# Substitutions in a minibinder against a Laceyella N-acetyltransferase

A single isoleucine stands out among the polar and charged residues of a largely helical site on the target, a RimJ/RimL family protein N-acetyltransferase from Laceyella. All structures and outcomes here come from a prediction model, and real binding may differ.

Target sequence: MHIRPVKHTDADMLFTFFEQLDRETNFLLFEPGERNPSRQRQEIRLQQILESNSERMWVVTDEQRISGYLGLRRGNVHRNRHAAIIAMGLLQSCCGQGWGAKLLQHAESWARGHQIHRLGLTVMTHNERALRLYQKQGFVIEGLQKDSLLVNGTYVDEYLMAKILT

Starting binder, 63 residues: MSEEERLEAAAKEVWERIQEKYKNGKMKESRFRLALRFWERFKEKKDDQRELYEALLEILKMN

This is the structural model for those sequences.
Amino acid sequence: MHIRPVKHTDADMLFTFFEQLDRETNFLLFEPGERNPSRQRQEIRLQQILESNSERMWVVTDEQRISGYLGLRRGNVHRNRHAAIIAMGLLQSCCGQGWGAKLLQHAESWARGHQIHRLGLTVMTHNERALRLYQKQGFVIEGLQKDSLLVNGTYVDEYLMAKILT
Amino acid sequence: MSEEERLEAAAKEVWERIQEKYKNGKMKESRFRLALRFWERFKEKKDDQRELYEALLEILKMN
């Protein structure tokens, strides 16, 4: 497997990947079926990403399947174009093989080359695997959002984390 | 009029509005090409017709 930018022909693999990802875990924003309710909606979302000046997406793939992603959205006004937020996810079959760190390193390298000074993210406070990964990659906790999500009937806190790129 | 016929009429109307928006320079070519692919699939009845209609409508609503 390897990391590359998403391309317009990825729509079907992305749809399948996100359906599986959202069913495998409760640690991400979307419930199953919520992110993209149809393949056509995935095609539209992919087109929006590819047209965007402020969004980027990378995938972990063997060109037959997508097994991981990292999305980046930078600020769209002068005062915040130096900052970006990221989100990432890996299928369980892809976990524990260093792909999370490789995605973050790839995004950081791209960000440094594109005048991004700050990477931010949120993570559920009990997601110990993700928290360890982000801290090892140099992200630090900047705050706590109490009860920011309702997951299976339970309120869940999130950490706000960031890495300043010097 | 059947539900299928009503859907076909609605999709044609949405497609015509997309074409007008593109002709008037108010839609990027890449976005129009995606809409054209959805419209071709709709006419050929190759995919879910309701989902294709909803996709065309979504493209029309995009800024």
């Amino acid at each position: 497997m390897h990391i590359r930018p998403v391309k317009h022909t990825d729509a079907d693999m992305l749809f399948t990947f996100f359906e599986q990802l959202d069913r495998e875990t409760n640690f991400l924003l979307f419930e199953p079926g919520e992110r993209n309710p149809s393949r056509q909606r995935q095609e539209i979302r992919l087109q929006q990403i590819l047209e965007s000046n402020s969004e980027r997406m990378w995938v972990v793939t063997d060109e037959q399947r997508i097994s991981g992603y990292l999305g980046l959205r930078r600020g769209n006004v002068h005062r915040n174009r130096h900052a970006a937020i990221i989100a990432m996810g890996l299928l369980q079959s892809c976990c524990g093989q260093g792909w999370g760190a490789k995605l973050l390193q790839h995004a950081e390298s791209w960000a440094r080359g594109h005048q991004i000074h700050r990477l931010g993210l949120t993570v559920m406070t009990h997601n110990e695997r993700a928290l360890r990964l982000y801290q090892k990659q140099g992200f630090v906790i900047e705050g706590l959002q109490k009860d920011s999500l309702l997951v299976n009937g339970t309120y869940v806190d999130e950490y706000l984390m960031a890495k300043i790129l010097t | 009029m059947s539900e299928e016929e009503r859907l076909e009429a609605a999709a044609k109307e949405v497609w015509e509005r997309i074409q007008e928006k593109y002709k008037n320079g108010k839609m990027k070519e890449s976005r129009f090409r995606l809409a054209l692919r959805f419209w071709e699939r709709f006419k050929e009845k190759k995919d879910d017709q309701r989902e294709l209609y909803e996709a065309l409508l979504e493209i029309l609503k995009m800024n």

The binder's second and third helices face that isoleucine, Ile44, along with the target's Gln40, Arg41, Glu43, Gln47, Gln48, Glu51 and the loop residue Ser38. Each round alters the best binder so far, called the reference, and is compared with it.

## Round 1: F38P

With F38P, predicted binding is weaker. The binder's Phe38, in helix 2, packs against the target's Gln40, Glu43 and Ile44, whereas the proline variant cannot be placed with confidence. Proline probably both removes a broad packing surface and disturbs the helix, so Phe38 stays.

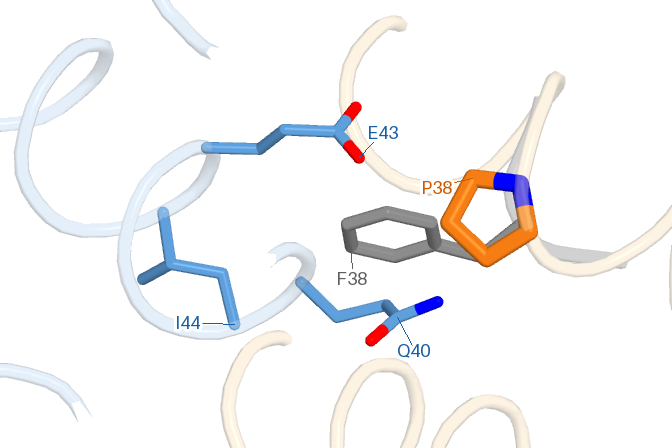
F38P overlaid on the earlier design's pose, with the old side chain gray, the new one orange and the target's Gln40, Glu43 and Ile44 blue. Each close-up shows one of several predicted models, with close polar atoms joined by dashes; some don't hold up in repeat predictions, and the text doesn't count them.

## Round 2: S30G

S30G makes the modelled interaction stronger and becomes the reference. The binder's Ser30, in helix 2, hydrogen-bonds to the target's Gln47 and Glu51, which glycine hardly reaches. However, neighboring binder Arg31 gains packing and a backbone hydrogen bond with target Glu51, suggesting that removing the side chain permits a closer approach.

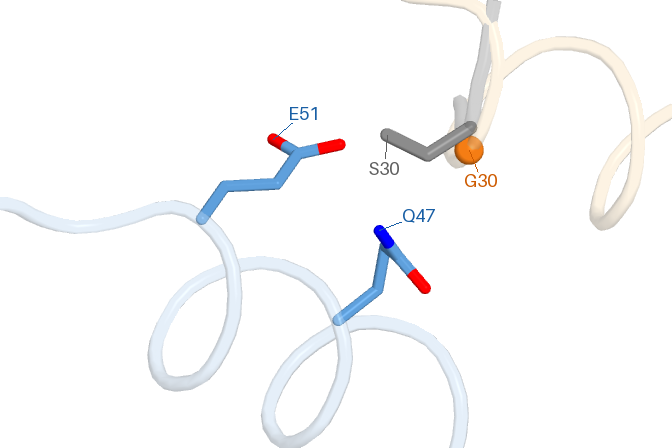
S30G beside the target's Gln47 and Glu51.

## Round 3: R31L/L34R

The predicted effect of R31L/L34R is strongly negative, and the pair is dropped. In the reference, binder Arg31 forms a salt bridge with target Glu51, and binder Leu34 rests on target Glu43, Ile44 and Gln47. The variant has no reliable pose. Either losing the ion pair or placing a charge against isoleucine could be responsible.

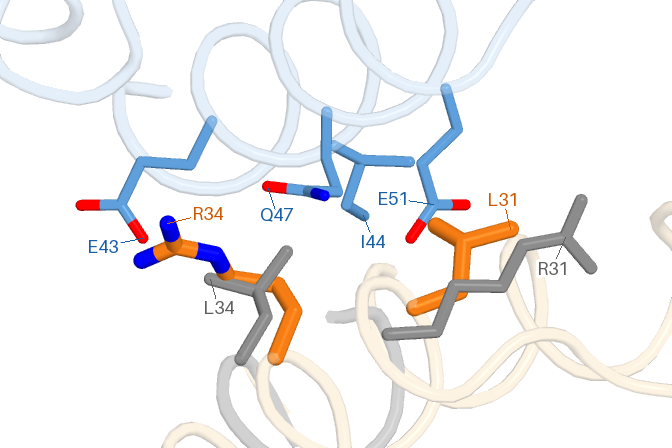
R31L/L34R with the target's Glu43, Ile44, Gln47 and Glu51.

## Round 4: N24A/E51D

N24A/E51D is superior by the score, and both substitutions are kept. Binder position 24, in helix 1, has no lasting target contact with either residue. In helix 3, the shorter Asp51 still packs against target Ser38 but loses glutamate's hydrogen bond to it. Target Arg41 gives up a salt bridge with binder Glu54 and gains packing from binder Glu58. These contacts do not clearly explain the gain.

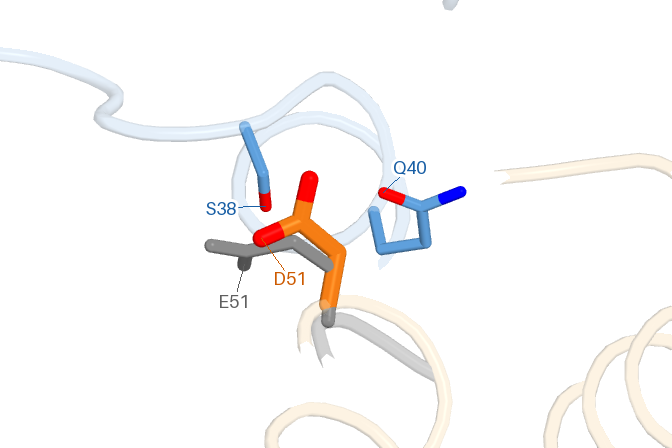
E51D near the target's Ser38 and Gln40.

## Round 5: R31M

The R31M variant is predicted to bind more tightly and takes over as the reference. Binder Met31 trades arginine's salt bridge with target Glu51 for packing against target Ile44, Gln47 and Gln48, and makes a backbone hydrogen bond to that glutamate. Binder Lys28 also gains a hydrogen bond to the glutamate's backbone. A flexible nonpolar chain seems to suit this surface better than a charged one.

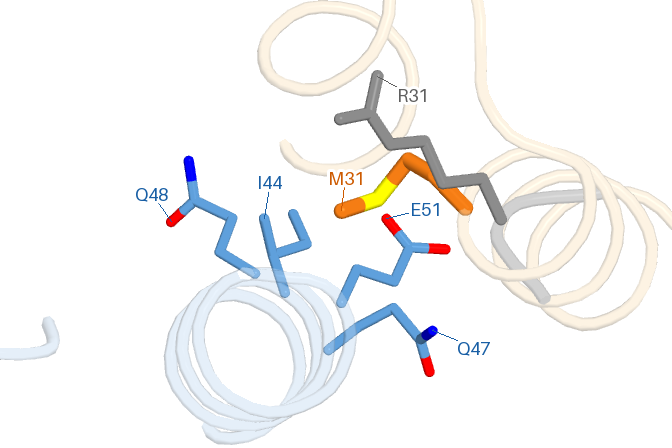
R31M with the target's Ile44, Gln47, Gln48 and Glu51.

## Round 6: K28S

With K28S the modelled interaction gets stronger, and the substitution is carried forward. Lys28, in the binder loop before helix 2, packs on target Glu51 and bonds to its backbone. Serine instead makes its own hydrogen bond to this glutamate, perhaps more easily held in place by a short side chain.

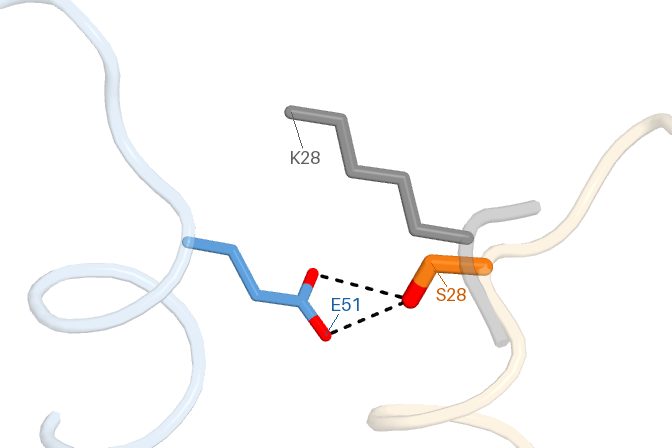
K28S next to the target's Glu51.

## Round 7: K23R

K23R leaves predicted binding essentially unchanged and is not adopted. The substitution preserves the charge at a helix 1 position where neither residue steadily contacts the target.

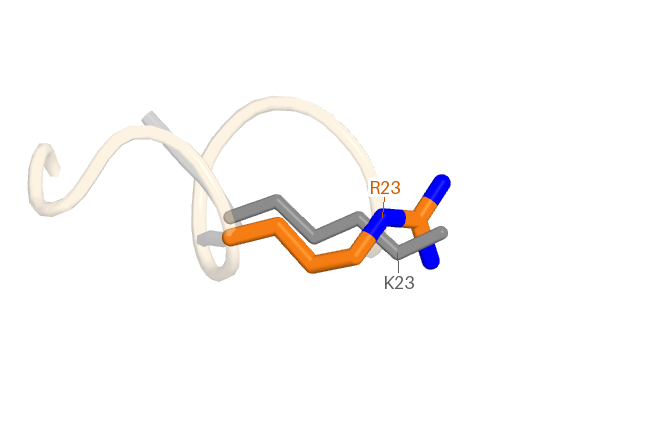
K23R, with no target residue close enough to draw.

## Round 8: S28A

S28A is inferior by the score, so serine remains. Alanine lacks the hydroxyl of binder Ser28 and only grazes target Glu51. The lost hydrogen bond is the likely cost, which suggests that small size alone is not enough here.

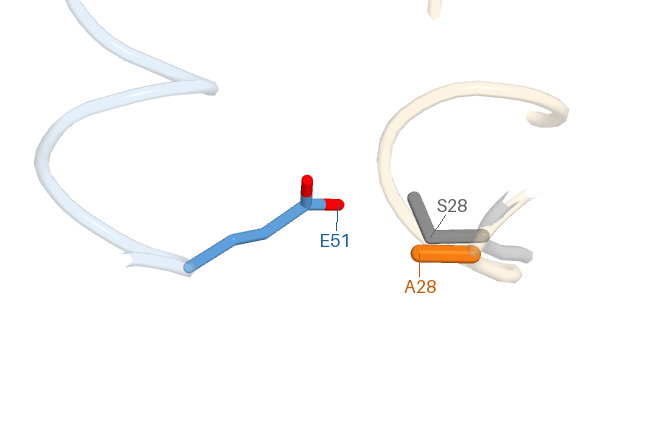
S28A beside the target's Glu51.

## Round 9: I59A

Predicted binding is much weaker with I59A, which is discarded. The binder's Ile59, in helix 3, packs against target Ile44, and alanine scarcely reaches it, probably leaving a gap in the hydrophobic center of the interface. The salt bridge to target Glu43 also shifts from binder Arg41 to Arg37.

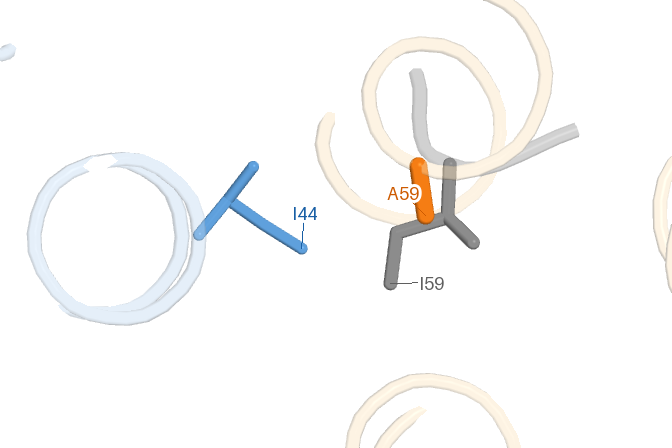
I59A opposite the target's Ile44.

## Round 10: E44K

The predicted effect of E44K is neutral, and the reference stands. Binder position 44, in helix 2, makes no persistent target contact as glutamate or lysine, which may be why the charge reversal is tolerated.

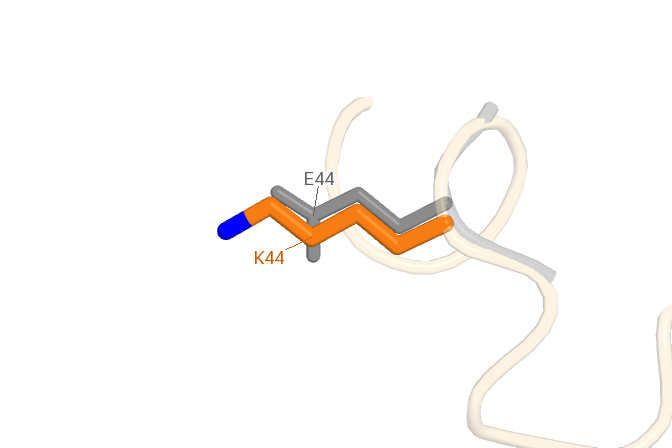
E44K, with no target residue near enough to show.

## Round 11: E4K/A11I/M62L

E4K/A11I/M62L strengthens the modelled interaction and becomes the reference. Binder positions 4 and 11, in helix 1, lack steady target contacts before and after. Near the C-terminus, Met62 packs on target Ile44 and Gln48, which Leu62 only brushes. Target Gln40 gains a hydrogen bond from binder Asp47 and loses packing from binder Leu52. The new bond or better internal packing might help, but no single substitution can be credited.

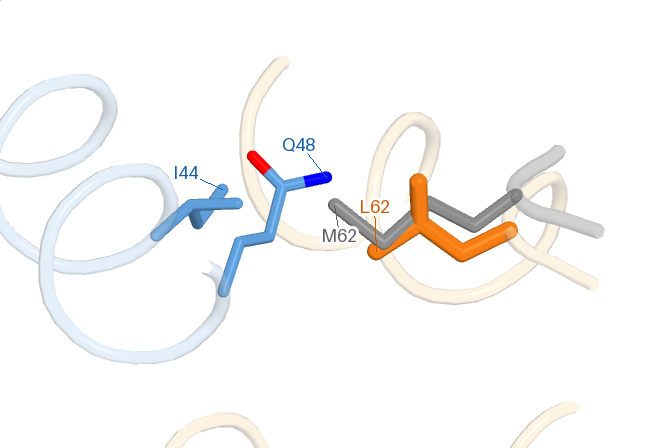
M62L with the target's Ile44 and Gln48.

## Round 12: R41A

The R41A variant is predicted to bind more weakly and is set aside. Binder Arg41, in helix 2, forms a salt bridge with target Glu43, whereas alanine has no stable contact. Binder Arg37 takes over the pairing, apparently without making up for the loss.

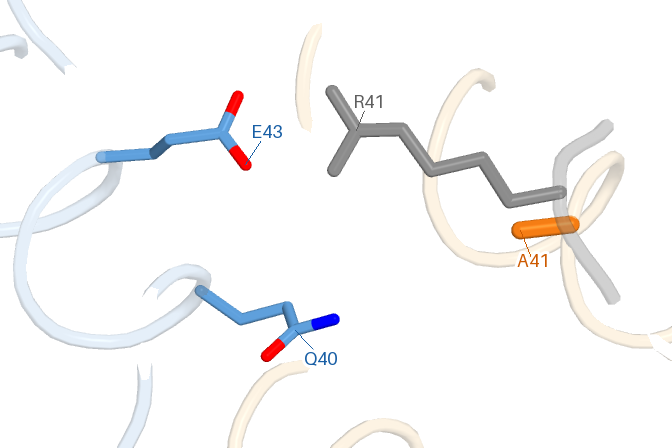
R41A near the target's Gln40 and Glu43.

## Round 13: M31W/R41D

M31W/R41D is far inferior by the score, and neither substitution is kept. In this reference, binder Met31 packs on target Gln47 and hydrogen-bonds through its backbone to target Glu51. Tryptophan loses that bond while spreading across target Ile44, Gln47, Gln48 and Glu51. Binder Asp41 loses the salt bridge to target Glu43, which again passes to Arg37. Charge repulsion and excess bulk are both plausible causes, and the wider packing does not rescue the pair.

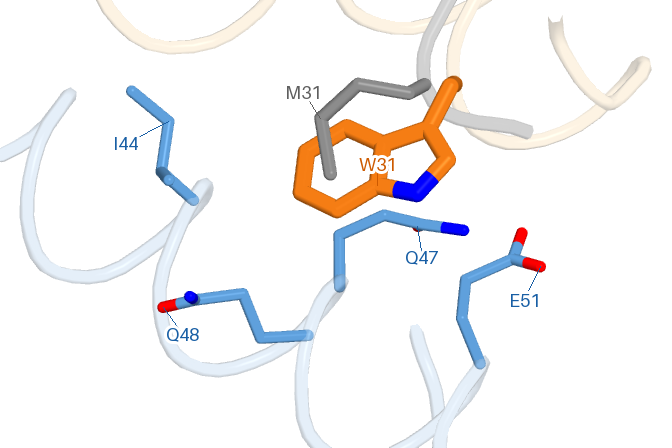
M31W against the target's Ile44, Gln47, Gln48 and Glu51.

## Round 14: L34N/D51N/E58Q

Under L34N/D51N/E58Q the modelled interaction gets much weaker, so the reference holds. Binder Asn34 largely loses leucine's packing on target Glu43 and Ile44. Binder Gln58 still packs on Ile44 but replaces glutamate's salt bridge to target Arg41 with simple packing. Binder Asn51 lies against target Ser38, as aspartate does. The losses at 34 and 58 are the likelier causes, though neither is isolated.

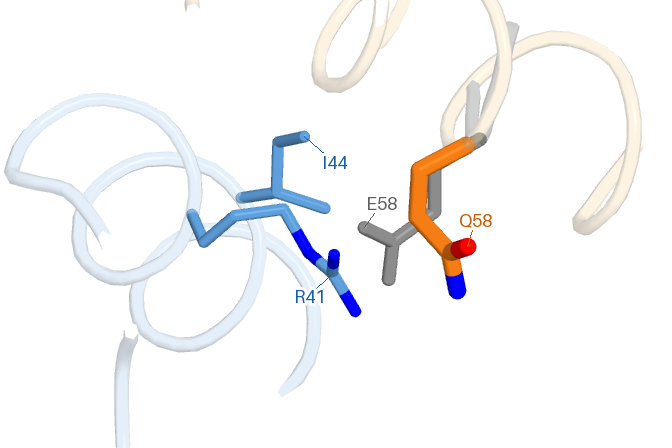
E58Q with the target's Arg41 and Ile44.

## Round 15: S28T/G30S/M31T

S28T/G30S/M31T has a large negative predicted effect and is not retained. Binder Thr28 loses serine's hydrogen bond to target Glu51 despite having a hydroxyl, while Ser30 gains one. Binder Thr31 hydrogen-bonds to target Gln47 in place of methionine's packing and loses the backbone bond to the glutamate. The new polar contacts appear not to compensate, but the individual effects are unresolved.

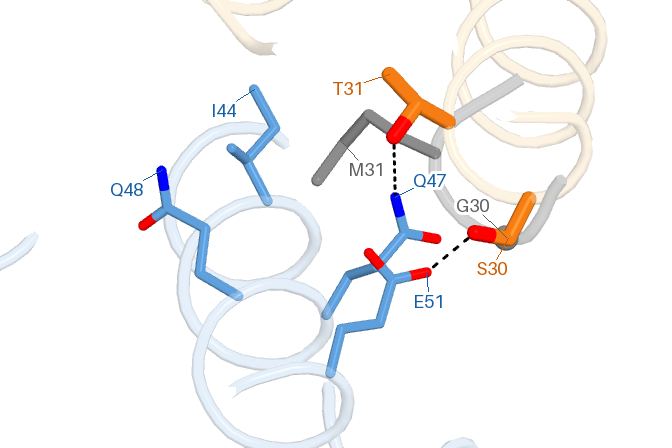
M31T and G30S with the target's Ile44, Gln47, Gln48 and Glu51.

## Round 16: S28A

On the current reference, S28A makes predicted binding much weaker and is rejected. As in round 8, the hydrogen bond from binder Ser28 to target Glu51 disappears. Binder Leu34 gains packing on target Gln47, but the contacts do not explain why the penalty is larger this time.

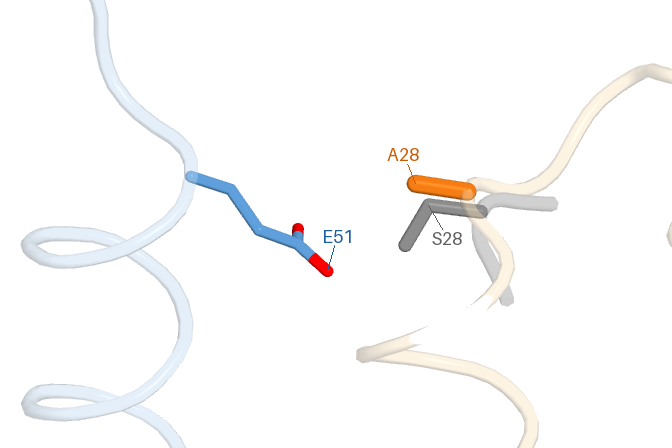
S28A next to the target's Glu51.

## The resulting design

The best design is that of round 11, carrying E4K/A11I/N24A/K28S/S30G/R31M/E51D/M62L. It is far superior to the start by the score, and its interface is predicted with confidence.

Final binder sequence: MSEKERLEAAIKEVWERIQEKYKAGKMSEGMFRLALRFWERFKEKKDDQRDLYEALLEILKLN

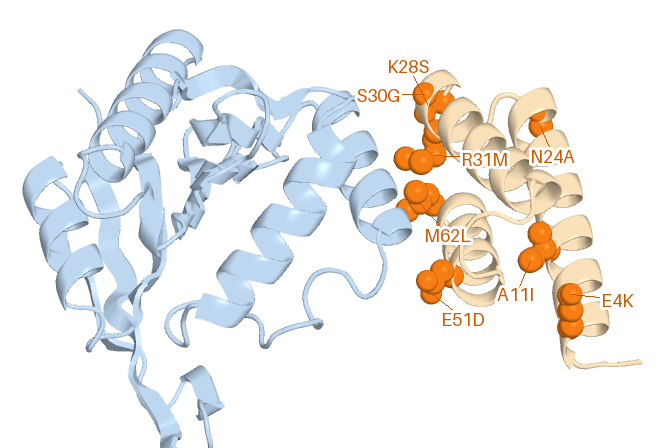
The final complex, with the target pale blue, the binder pale orange and side chains that differ from the start as orange spheres.

## What the target wants from a binder

The predictions favor a hydrophobic cluster around target Ile44, supplied by binder Leu34, Phe38 and Ile59. The clearest evidence is for a large nonpolar side chain at 59. Leu34 is only varied alongside other positions, and Phe38 only to proline.

Around this cluster, the models pair binder Arg41 with target Glu43 and, with less direct support, binder Glu58 with target Arg41. Near target Gln47 and Glu51, they prefer a hydrogen-bonding serine at binder position 28, glycine at 30 and a flexible nonpolar methionine at 31. At the other end, binder Asp47 and Ala55 meet target Gln40, and Asp51 meets target Ser38, although none is tested alone.

The predictions argue against proline at binder position 38, alanine at 28, 41 or 59, and probably polar or charged residues at 34. Added hydrogen bonds or bulk do not by themselves improve predicted binding, and the substitutions tried at 23 and 44, away from the target, make little difference.